A nanobody against an HxlR family transcriptional regulator from Bacteroidota

This site posed a problem of mixed chemistry. Its helices and loops set aromatic and aliphatic side chains among acidic and basic ones, so a binder had to cover hydrophobic surface while accommodating charges of both signs. The target was a Bacteroidota transcriptional regulator of the HxlR family, possibly a single domain of it, and the binder was a nanobody. Every structure and binding outcome described here was computed rather than measured.

Target sequence: MEPHRSFCPVNLMVEVVGDKWSLLVLRDMIFYNRRHFNELLRLSEEKIASNILRDRLAMLEKEGMVTKAKAPEETHKQKVTYSLTEKSIDLLPIIMEIIAWSAKYEPVDRERYKTALDLRASGPEGLAAFRRKLLHEHVDVNKA

Starting nanobody: EVQLVESGGGLVQAGGSLRLSCVASGINIKNKNLAWYRQPPGNERDWVATILYDFKSYADSVKGRFTVSRDNAKNTLYLQMNSLEPEDTATYYCWDPSNGIWGQGTLVTVSS

Co-folded model of the target and the binder:
Amino acid sequence: MEPHRSFCPVNLMVEVVGDKWSLLVLRDMIFYNRRHFNELLRLSEEKIASNILRDRLAMLEKEGMVTKAKAPEETHKQKVTYSLTEKSIDLLPIIMEIIAWSAKYEPVDRERYKTALDLRASGPEGLAAFRRKLLHEHVDVNKA
Amino acid sequence: EVQLVESGGGLVQAGGSLRLSCVASGINIKNKNLAWYRQPPGNERDWVATILYDFKSYADSVKGRFTVSRDNAKNTLYLQMNSLEPEDTATYYCWDPSNGIWGQGTLVTVSS
């Protein structure tokens, strides 16, 4: 296990999601329900390379941000399903603040990404409801 | 194989209503991020509405007039369109961003 560069809370977060790809992989799982390697690769808007996606998913698993399992109903032995964890789902409020920052300072296509803006505008109750759905879909079904 | 098939389009007078259906096969639509788009004649495809779990979001031009919903038992996404205007004339498509799949579209024509 690599030692941390520091124990600053900002640095600790950066060591998990501070690269160009990890947060976007989690974004695609959270908002587009992409739970398989092929979908995460093929549908990546930023065109992630396969070796990078493999490495990022492995790191996210090691960091407790995702889990993987074969679904019992799958007919293909190679098909692995990735699930978010409570740790990664708890990034949701942080992602909402990234959206707000980007909407203020960067050239966001507001029409194309209006759903994300509207979700943030829904406030704490809307986000809590979304969080509960994510926990149920990704975490609670795996505890059975 | 994932397929999305839209239906329910047609000719309607301004002020009228239509309900579009998008029947999915090859996936379970429960809790999926699904969307409606439309392409007016001679124009690009525009986003109309999204449903994500229970959360719903609408383009400003249709907010208050259109409602997106899903029926999990029928594996079907709906778009209820009320108070239709000639500017709503378009081919309407359903979109599954999880699989990158479009339907074939259904034409809605609103006459004045």
């Amino acid at each position: 296990m690599e030692p941390h560069r520091s124990f600053c809370p900002v640095n600790l977060m950066v060591e998990v999601v501070g690269d160009k790809w990890s947060l976007l992989v989690l974004r695609d799982m959270i908002f587009y329900n992409r739970r398989h390697f092929n979908e995460l690769l093929r549908l990546s808007e930023e065109k992630i390379a396969s070796n990078i996606l493999r490495d990022r998913l492995a790191m996210l698993e090691k960091e407790g941000m995702v889990t993987k399992a074969k679904a019992p109903e799958e007919t293909h032995k190679q098909k692995v399903t990735y699930s978010l964890t409570e740790k990664s789902i708890d990034l949701l409020p942080i992602i909402m603040e990234i959206i707000a920052w980007s909407a203020k300072y960067e050239p966001v296509d507001r029409e194309r990404y209006k759903t994300a803006l509207d979700l943030r505008a829904s406030g704490p109750e809307g986000l809590a409801a979304f969080r509960r759905k994510l926990l149920h879909e990704h975490v609670d079904v795996n505890k059975a | 194989e994932v397929q999305l098939v839209e239906s329910g389009g047609g000719l309607v007078q301004a002020g009228g209503s239509l309900r579009l259906s998008c029947v999915a096969s090859g996936i379970n639509i429960k809790n999926k991020n699904l969307a409606w788009y439309r392409q007016p004649p001679g124009n690009e495809r525009d986003w109309v509405a999204t449903i994500l779990y229970d959360f719903k979001s609408y383009a400003d031009s249709v907010k208050g007039r259109f409602t997106v919903s899903r029926d999990n038992a029928k594996n079907t996404l709906y778009l209820q369109m009320n108070s239709l205007e000639p500017e709503d004339t378009a081919t309407y498509y359903c979109w599954d961003p999880s699989n990158g799949i479009w339907g074939q579209g259904t034409l809605v024509t609103v006459s004045s």

Residues are numbered sequentially along each chain, without an antibody numbering scheme. In the starting model, the binder's CDR2 lay against the target's helical surface between Lys114 and Leu134. CDR1 reached target Phe31 and Glu137, while CDR3 met target Tyr32, Arg34 and Arg42. Each design was made from the best so far, called the reference, and compared with it. The starting nanobody was the first reference.

Design 1. The predicted effect of Phe55Asp, in CDR2, was severely detrimental. The phenyl ring had rested against target Asp118 and Leu119, and the variant could not be placed on the target with confidence. Aspartate removed a broad hydrophobic face and would have brought a carboxylate close to that of Asp118, either of which might explain the loss. The reference kept Phe55.

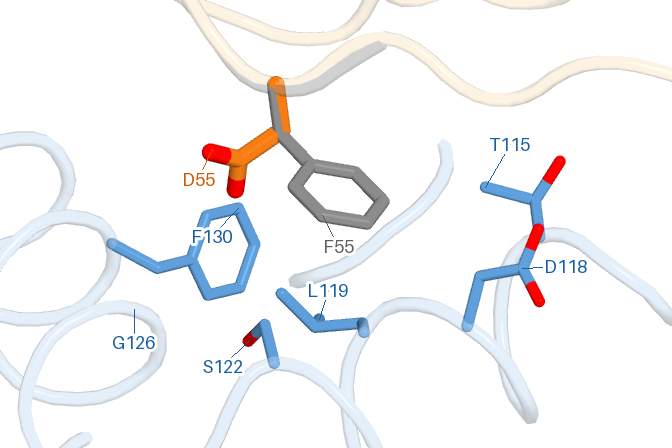
Phe55Asp, laid onto the earlier pose near target Thr115, Asp118 and Leu119, with the old side chain gray, the new one orange and target residues blue. The close-ups each come from a single predicted structure, whose polar contacts are dashed; the text follows the consensus of the predictions, so the two can differ.

Design 2. When Tyr53Trp was introduced into CDR2, predicted binding weakened. Tyrosine had lain against target Phe130, Lys133 and Leu134. Tryptophan retained Lys133 and reached His136 but left both hydrophobic partners, suggesting that the larger indole did not fit where a six-membered ring had. Tyr53 stayed.

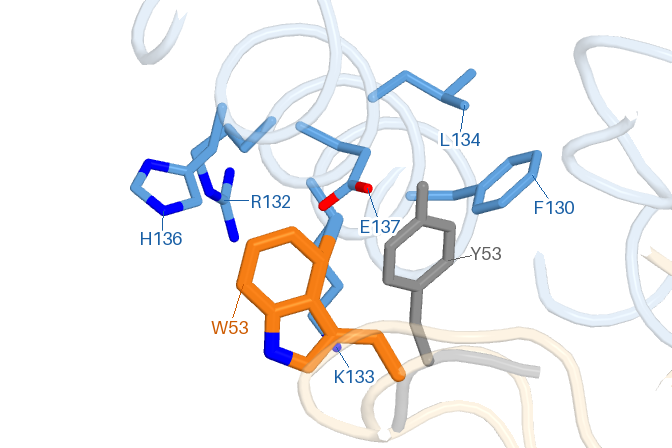
Tyr53Trp beside target Phe130, Lys133, Leu134 and His136.

Design 3. Under the Asn99Tyr substitution in CDR3, the modelled interaction was favoured. The main-chain hydrogen bond to target Arg42 survived, and the new ring added packing against target Glu39. A longer side chain probably covered surface that asparagine could not reach. This design became the reference.

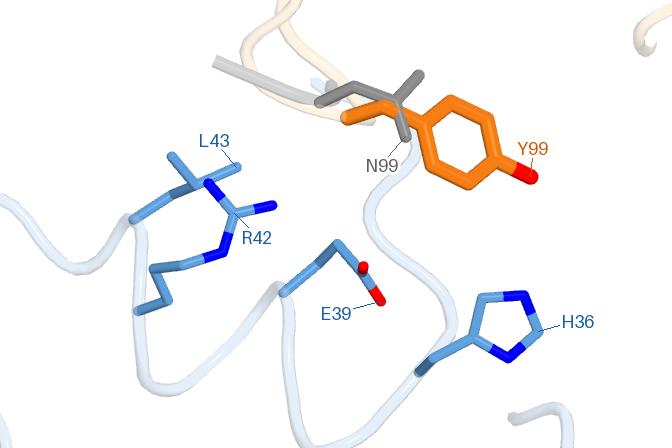
Asn99Tyr with target Glu39, Arg42 and Leu43.

Design 4. With Thr50Ile and Phe55Gly together in CDR2, the binder's predicted hold was much weaker, and no reliable complex emerged. Thr50 had both touched and hydrogen-bonded to target Thr115, while Phe55 had covered target Thr115, Asp118 and Leu119. Isoleucine lacked the hydroxyl and glycine lacked the entire side chain. Their effects could not be separated, although the result agreed with the earlier loss of the ring at 55. Neither was kept.

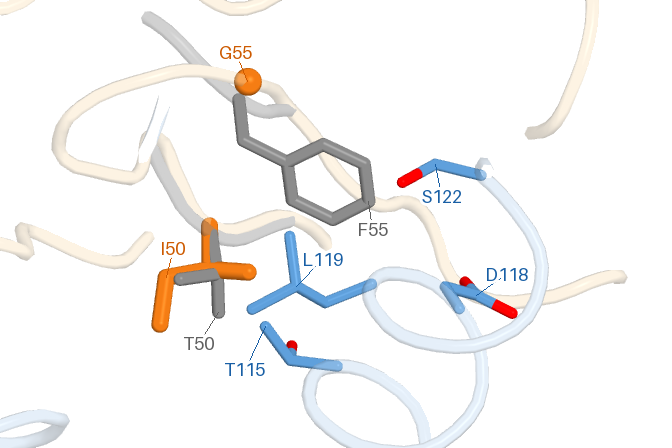
Thr50Ile and Phe55Gly, laid onto the earlier pose beside target Thr115, Asp118 and Leu119.

Design 5. The computed effect of Asn33Asp, in CDR1, was strongly negative, leaving the binding mode uncertain. Binder Asn33 had hydrogen-bonded to the backbone of target Phe31. Aspartate has almost the same shape, but cannot donate a hydrogen bond to a carbonyl and is costly to bury. The neutral amide therefore seemed to matter, and it was retained.

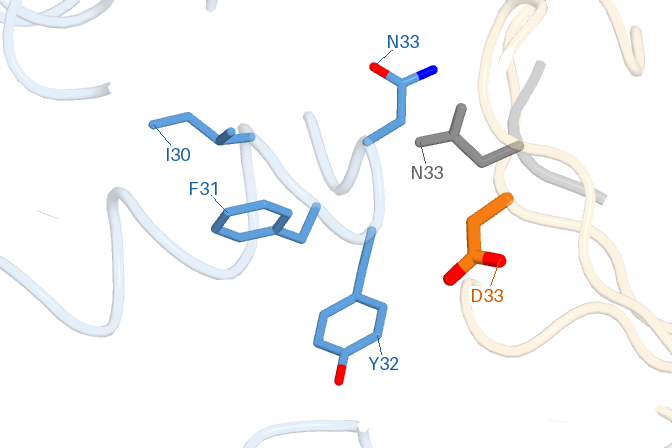
Binder Asn33Asp near target Phe31, Tyr32 and Asn33.

Design 6. The combined effect of Asn31Ala, Thr50Ser and Ser98Tyr, one in each CDR, was predicted to be highly detrimental. Binder Asn31 had hydrogen-bonded to target Glu137, Thr50 had engaged target Thr115, and Ser98 had sat in light contact with target Tyr32, Asn33, Arg34, Glu39 and Leu43. The variant had no dependable pose to inspect. A lost amide, a lost methyl group or a bulky ring in a confined space could each have contributed. All were discarded.

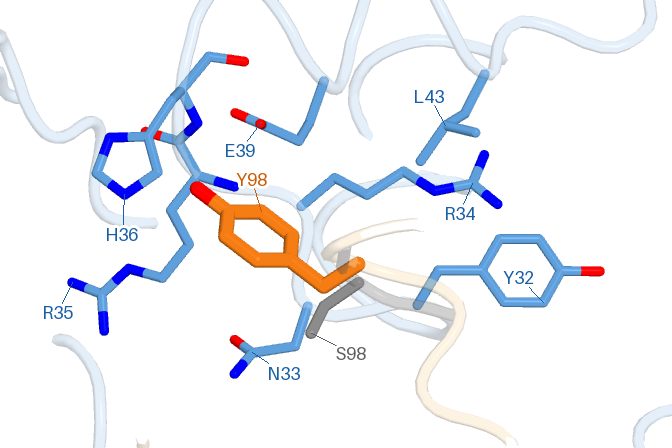
Ser98Tyr, laid onto the earlier pose among target Tyr32, Asn33, Arg34, Glu39 and Leu43.

Design 7. When Asn31Tyr in CDR1, Ser57Asp in CDR2 and Gly100Leu in CDR3 were introduced, predicted binding fell sharply, and the complex could not be modelled with confidence. Binder Asn31 had bonded to target Glu137, Ser57 had touched target Thr115 and hydrogen-bonded to Asp118, and Gly100 had only grazed target Leu43. Facing Asp118 with another carboxylate was a plausible liability, but no substitution was tested alone. The reference stood.

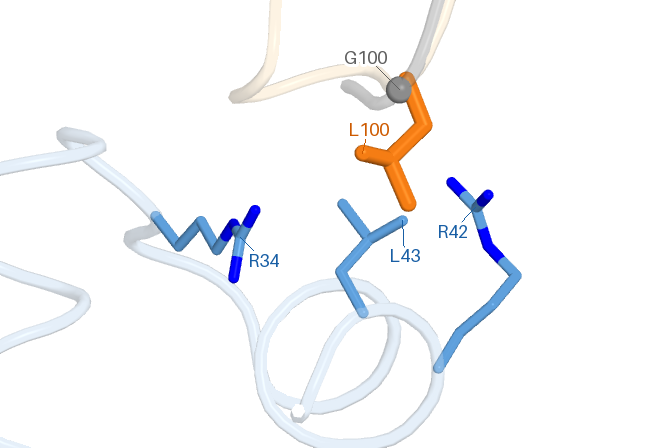
Gly100Leu, laid onto the earlier pose near target Arg34, Arg42 and Leu43.

Design 8. Under Pro97Glu, in CDR3, interaction with the target was predicted to be favoured. Glutamate preserved proline's packing against target Tyr32 and its main-chain bond to Arg34, and added salt bridges to target Arg34 and Arg112. These apparently outweighed the proximity of target Glu45. In CDR1, binder Asn31 gained a main-chain bond to target Asn33, and binder Asn33 settled against target Tyr32. Glu97 was carried forward.

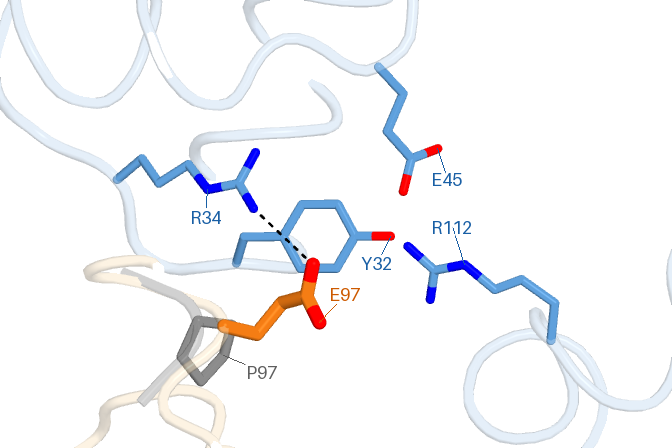
Pro97Glu with target Tyr32, Arg34, Glu45 and Arg112.

Design 9. In the variant with Tyr58Arg in CDR2 and Tyr99Arg in CDR3, the modelled hold on the target was stronger. Position 58 kept its main-chain bond to target Lys114. Arg99 merely brushed target Glu39 and Leu43, giving up tyrosine's closer packing and the bond to Arg42. Elsewhere, binder Lys32 bonded to the backbone of target Asn33 and the main chain of Ser98 bonded to target Arg34, while Thr50 lost its packing against target Thr115. The local contacts did not readily explain the gain, and neither arginine could be credited separately. Both entered the reference.

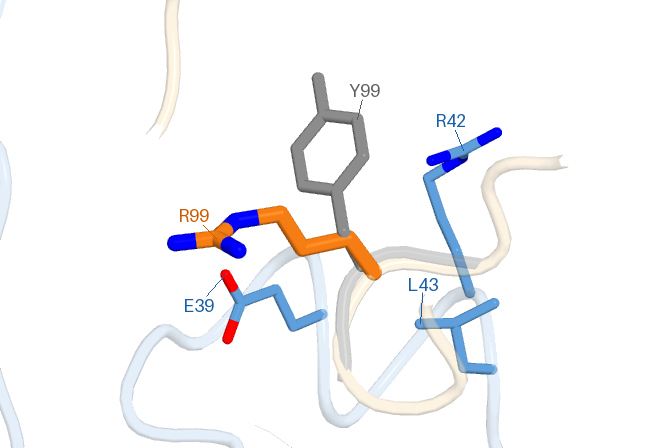
Tyr99Arg near target Glu39, Arg42 and Leu43.

Design 10. The predicted effect of Gly100Arg, in CDR3, was negative. Where glycine had scarcely reached target Leu43, arginine lay against it, bonded to its backbone and formed a salt bridge with target Glu45. Binder Thr50 also regained its packing. However, the new charge sat near target Arg34, binder Glu97 lost its salt bridge to that residue, and binder Lys32 lost its packing against target Asn33. In this background the disturbance seemed to cost more than the added contacts returned, and Gly100 remained.

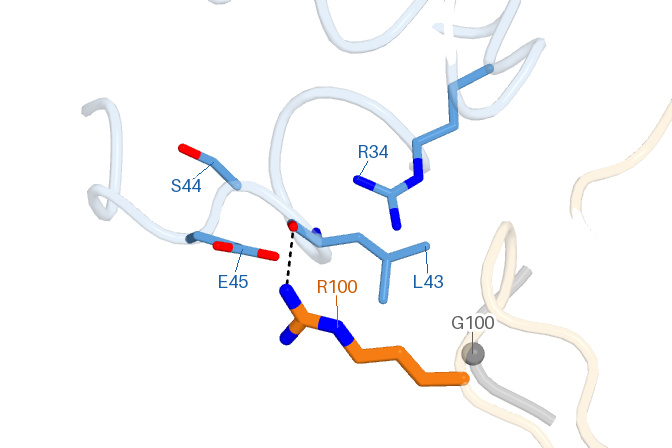
Gly100Arg with target Arg34, Leu43 and Glu45.

Design 11. The computed effect of Arg99Gln, in CDR3, was detrimental. Glutamine replaced arginine's glancing contacts with a hydrogen bond to target Glu39 and a main-chain bond to Arg42, and binder Asn31 gained packing against target Glu137. Yet binder Lys32 lost its contacts with target Asn33, and Ser98 lost its main-chain bond to target Arg34. Arginine may have helped to position the loops, or offered a useful charge near Glu39. It was retained.

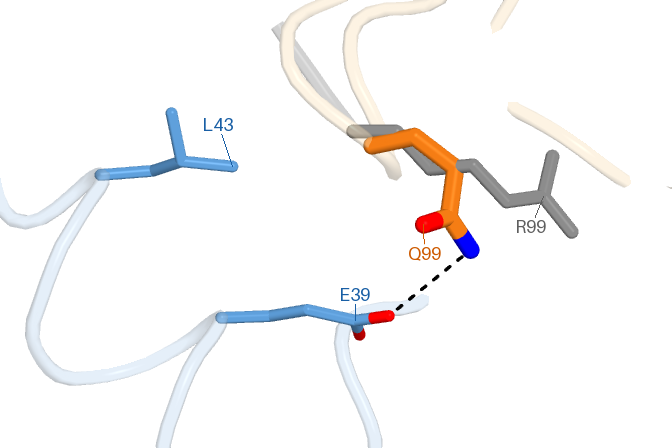
Arg99Gln beside target Glu39 and Leu43.

Design 12. When Leu52Phe was introduced into CDR2, binding was predicted to weaken. Leucine had nestled against target Phe31 and Phe130. Phenylalanine kept both partners and added target Thr115, so the contacts alone did not account for the decline. The larger, rigid ring may have crowded a space that leucine already filled. Leu52 stayed.

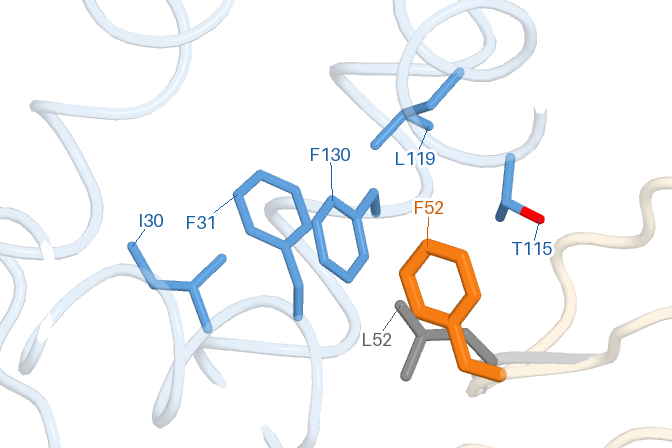
Leu52Phe among target Phe31, Thr115 and Phe130.

Design 13. Under the combination of Lys32His in CDR1, Tyr53Phe in CDR2 and Gly100Arg in CDR3, the predicted interaction was favoured. His32 made only slight contact with target Asn33, which lysine had hydrogen-bonded and packed against. Phe53 kept target Phe130, Lys133 and Leu134, but gave up tyrosine's contact with Glu137 and hydrogen bond to His138. Arg100 again lay against target Leu43 and bonded to its backbone, close to Arg34. Binder Glu97 lost its bridge to target Arg34 but also escaped target Glu45. Binder Asn31 exchanged its main-chain bond to target Asn33 for packing against Asn33 and Glu137, and Thr50 recovered its packing against target Thr115. Since Gly100Arg alone had been unfavourable, the gain presumably depended on one or both of its companions. All three entered the reference.

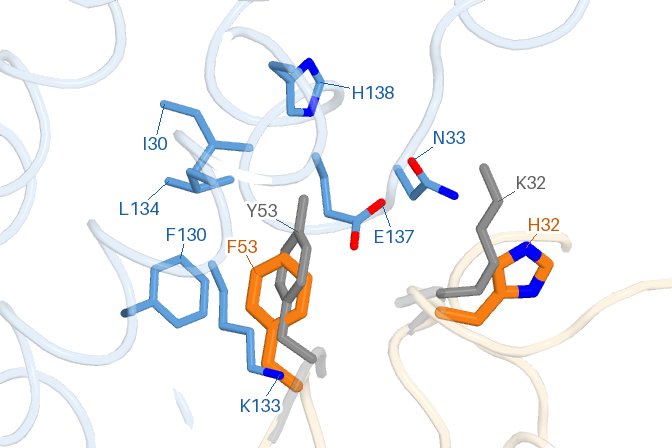
Tyr53Phe and Lys32His near target Asn33, Phe130, Lys133, Leu134, Glu137 and His138.

Design 14. In the Arg100His variant, the binder's predicted hold was essentially unchanged. This CDR3 histidine still touched target Leu43, dropping both the bond to its backbone and the like-charge approach to target Arg34. Binder Glu97 again lay near target Glu45, and binder Asn31 lost its packing against target Asn33. Gains and losses appeared to cancel, suggesting that arginine was not essential here. The reference kept Arg100.

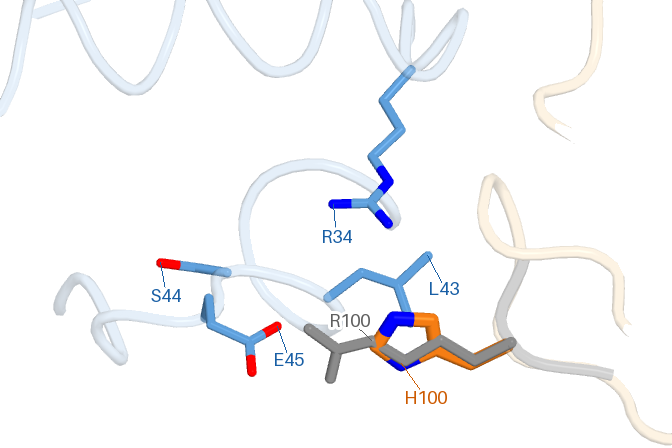
Arg100His with target Arg34, Leu43 and Glu45.

Design 15. The predicted effect of Phe53Tyr in CDR2, with Ser98Thr and Arg100Glu in CDR3, was strongly negative. Tyr53 kept the ring's packing, touched target Glu137 and hydrogen-bonded to target Asn33 and His138. Thr98 reproduced serine's contacts with target Tyr32 and Arg34. Glu100 stayed against target Leu43, lost the bond to its backbone and formed a salt bridge with target Arg34. Binder Asn31 traded packing against target Asn33 for a main-chain bond, while Arg99 lost the hydrogen bonds it had by then made to the backbone of target Tyr32 and Asn33. That last change may have mattered, but the contacts did not clearly explain so large a fall, and no single substitution could be blamed. None was adopted.

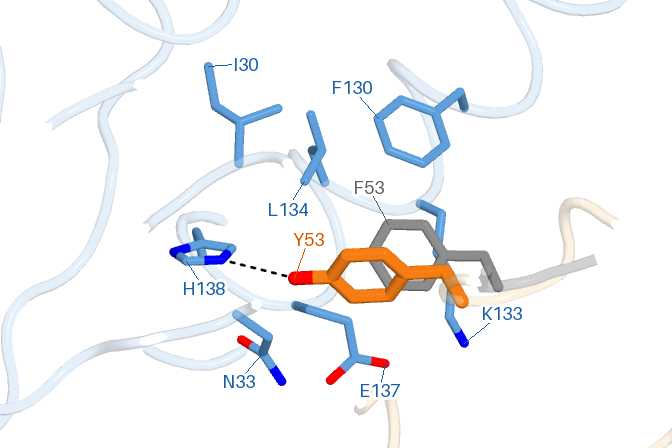
Phe53Tyr near target Asn33, Phe130, Lys133, Leu134, Glu137 and His138.

Design 13 was the best overall, with a confidently modelled interface and predicted binding far better than that of the starting nanobody. It carried Lys32His, Tyr53Phe, Tyr58Arg, Pro97Glu, Asn99Arg and Gly100Arg.

Final nanobody: EVQLVESGGGLVQAGGSLRLSCVASGINIKNHNLAWYRQPPGNERDWVATILFDFKSRADSVKGRFTVSRDNAKNTLYLQMNSLEPEDTATYYCWDESRRIWGQGTLVTVSS

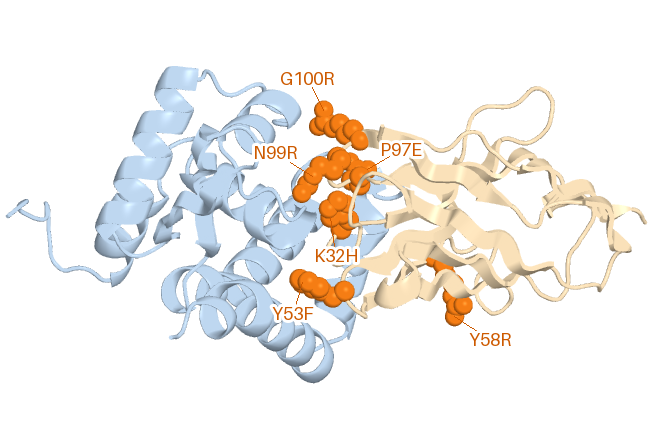
The whole final complex, with the target pale blue, the binder pale orange and side chains that differ from the start shown as orange spheres.

The predictions favoured a closely fitted hydrophobic CDR2: leucine at 52 against target Phe31 and Phe130, a six-membered aromatic ring at 53 against Phe130, Lys133 and Leu134, and phenylalanine at 55 over Thr115, Asp118 and Leu119. Around these, the best model kept small hydroxyl-bearing residues at 50, 57 and 98, and neutral amides at 31 and 33, although among these only position 33 was tested alone. Binder Lys30, Asp54 and Asp60 paired with target Glu137, Lys133 and Lys114, respectively.

In CDR3, the predictions favoured glutamate at 97, beside target Tyr32 and Arg34, and arginine at 99, which in the final model paired with target Glu39 and bonded to the backbone of Tyr32 and Asn33. Position 100 accepted arginine or histidine against target Leu43 once His32 and Phe53 were present. The changes to avoid, on this computed evidence, were aspartate at 33 or 55, loss of the ring at 55, and larger side chains at 52 or 53. Extra hydrogen bonds and salt bridges did not reliably improve predicted binding when they came at the expense of neighbouring contacts.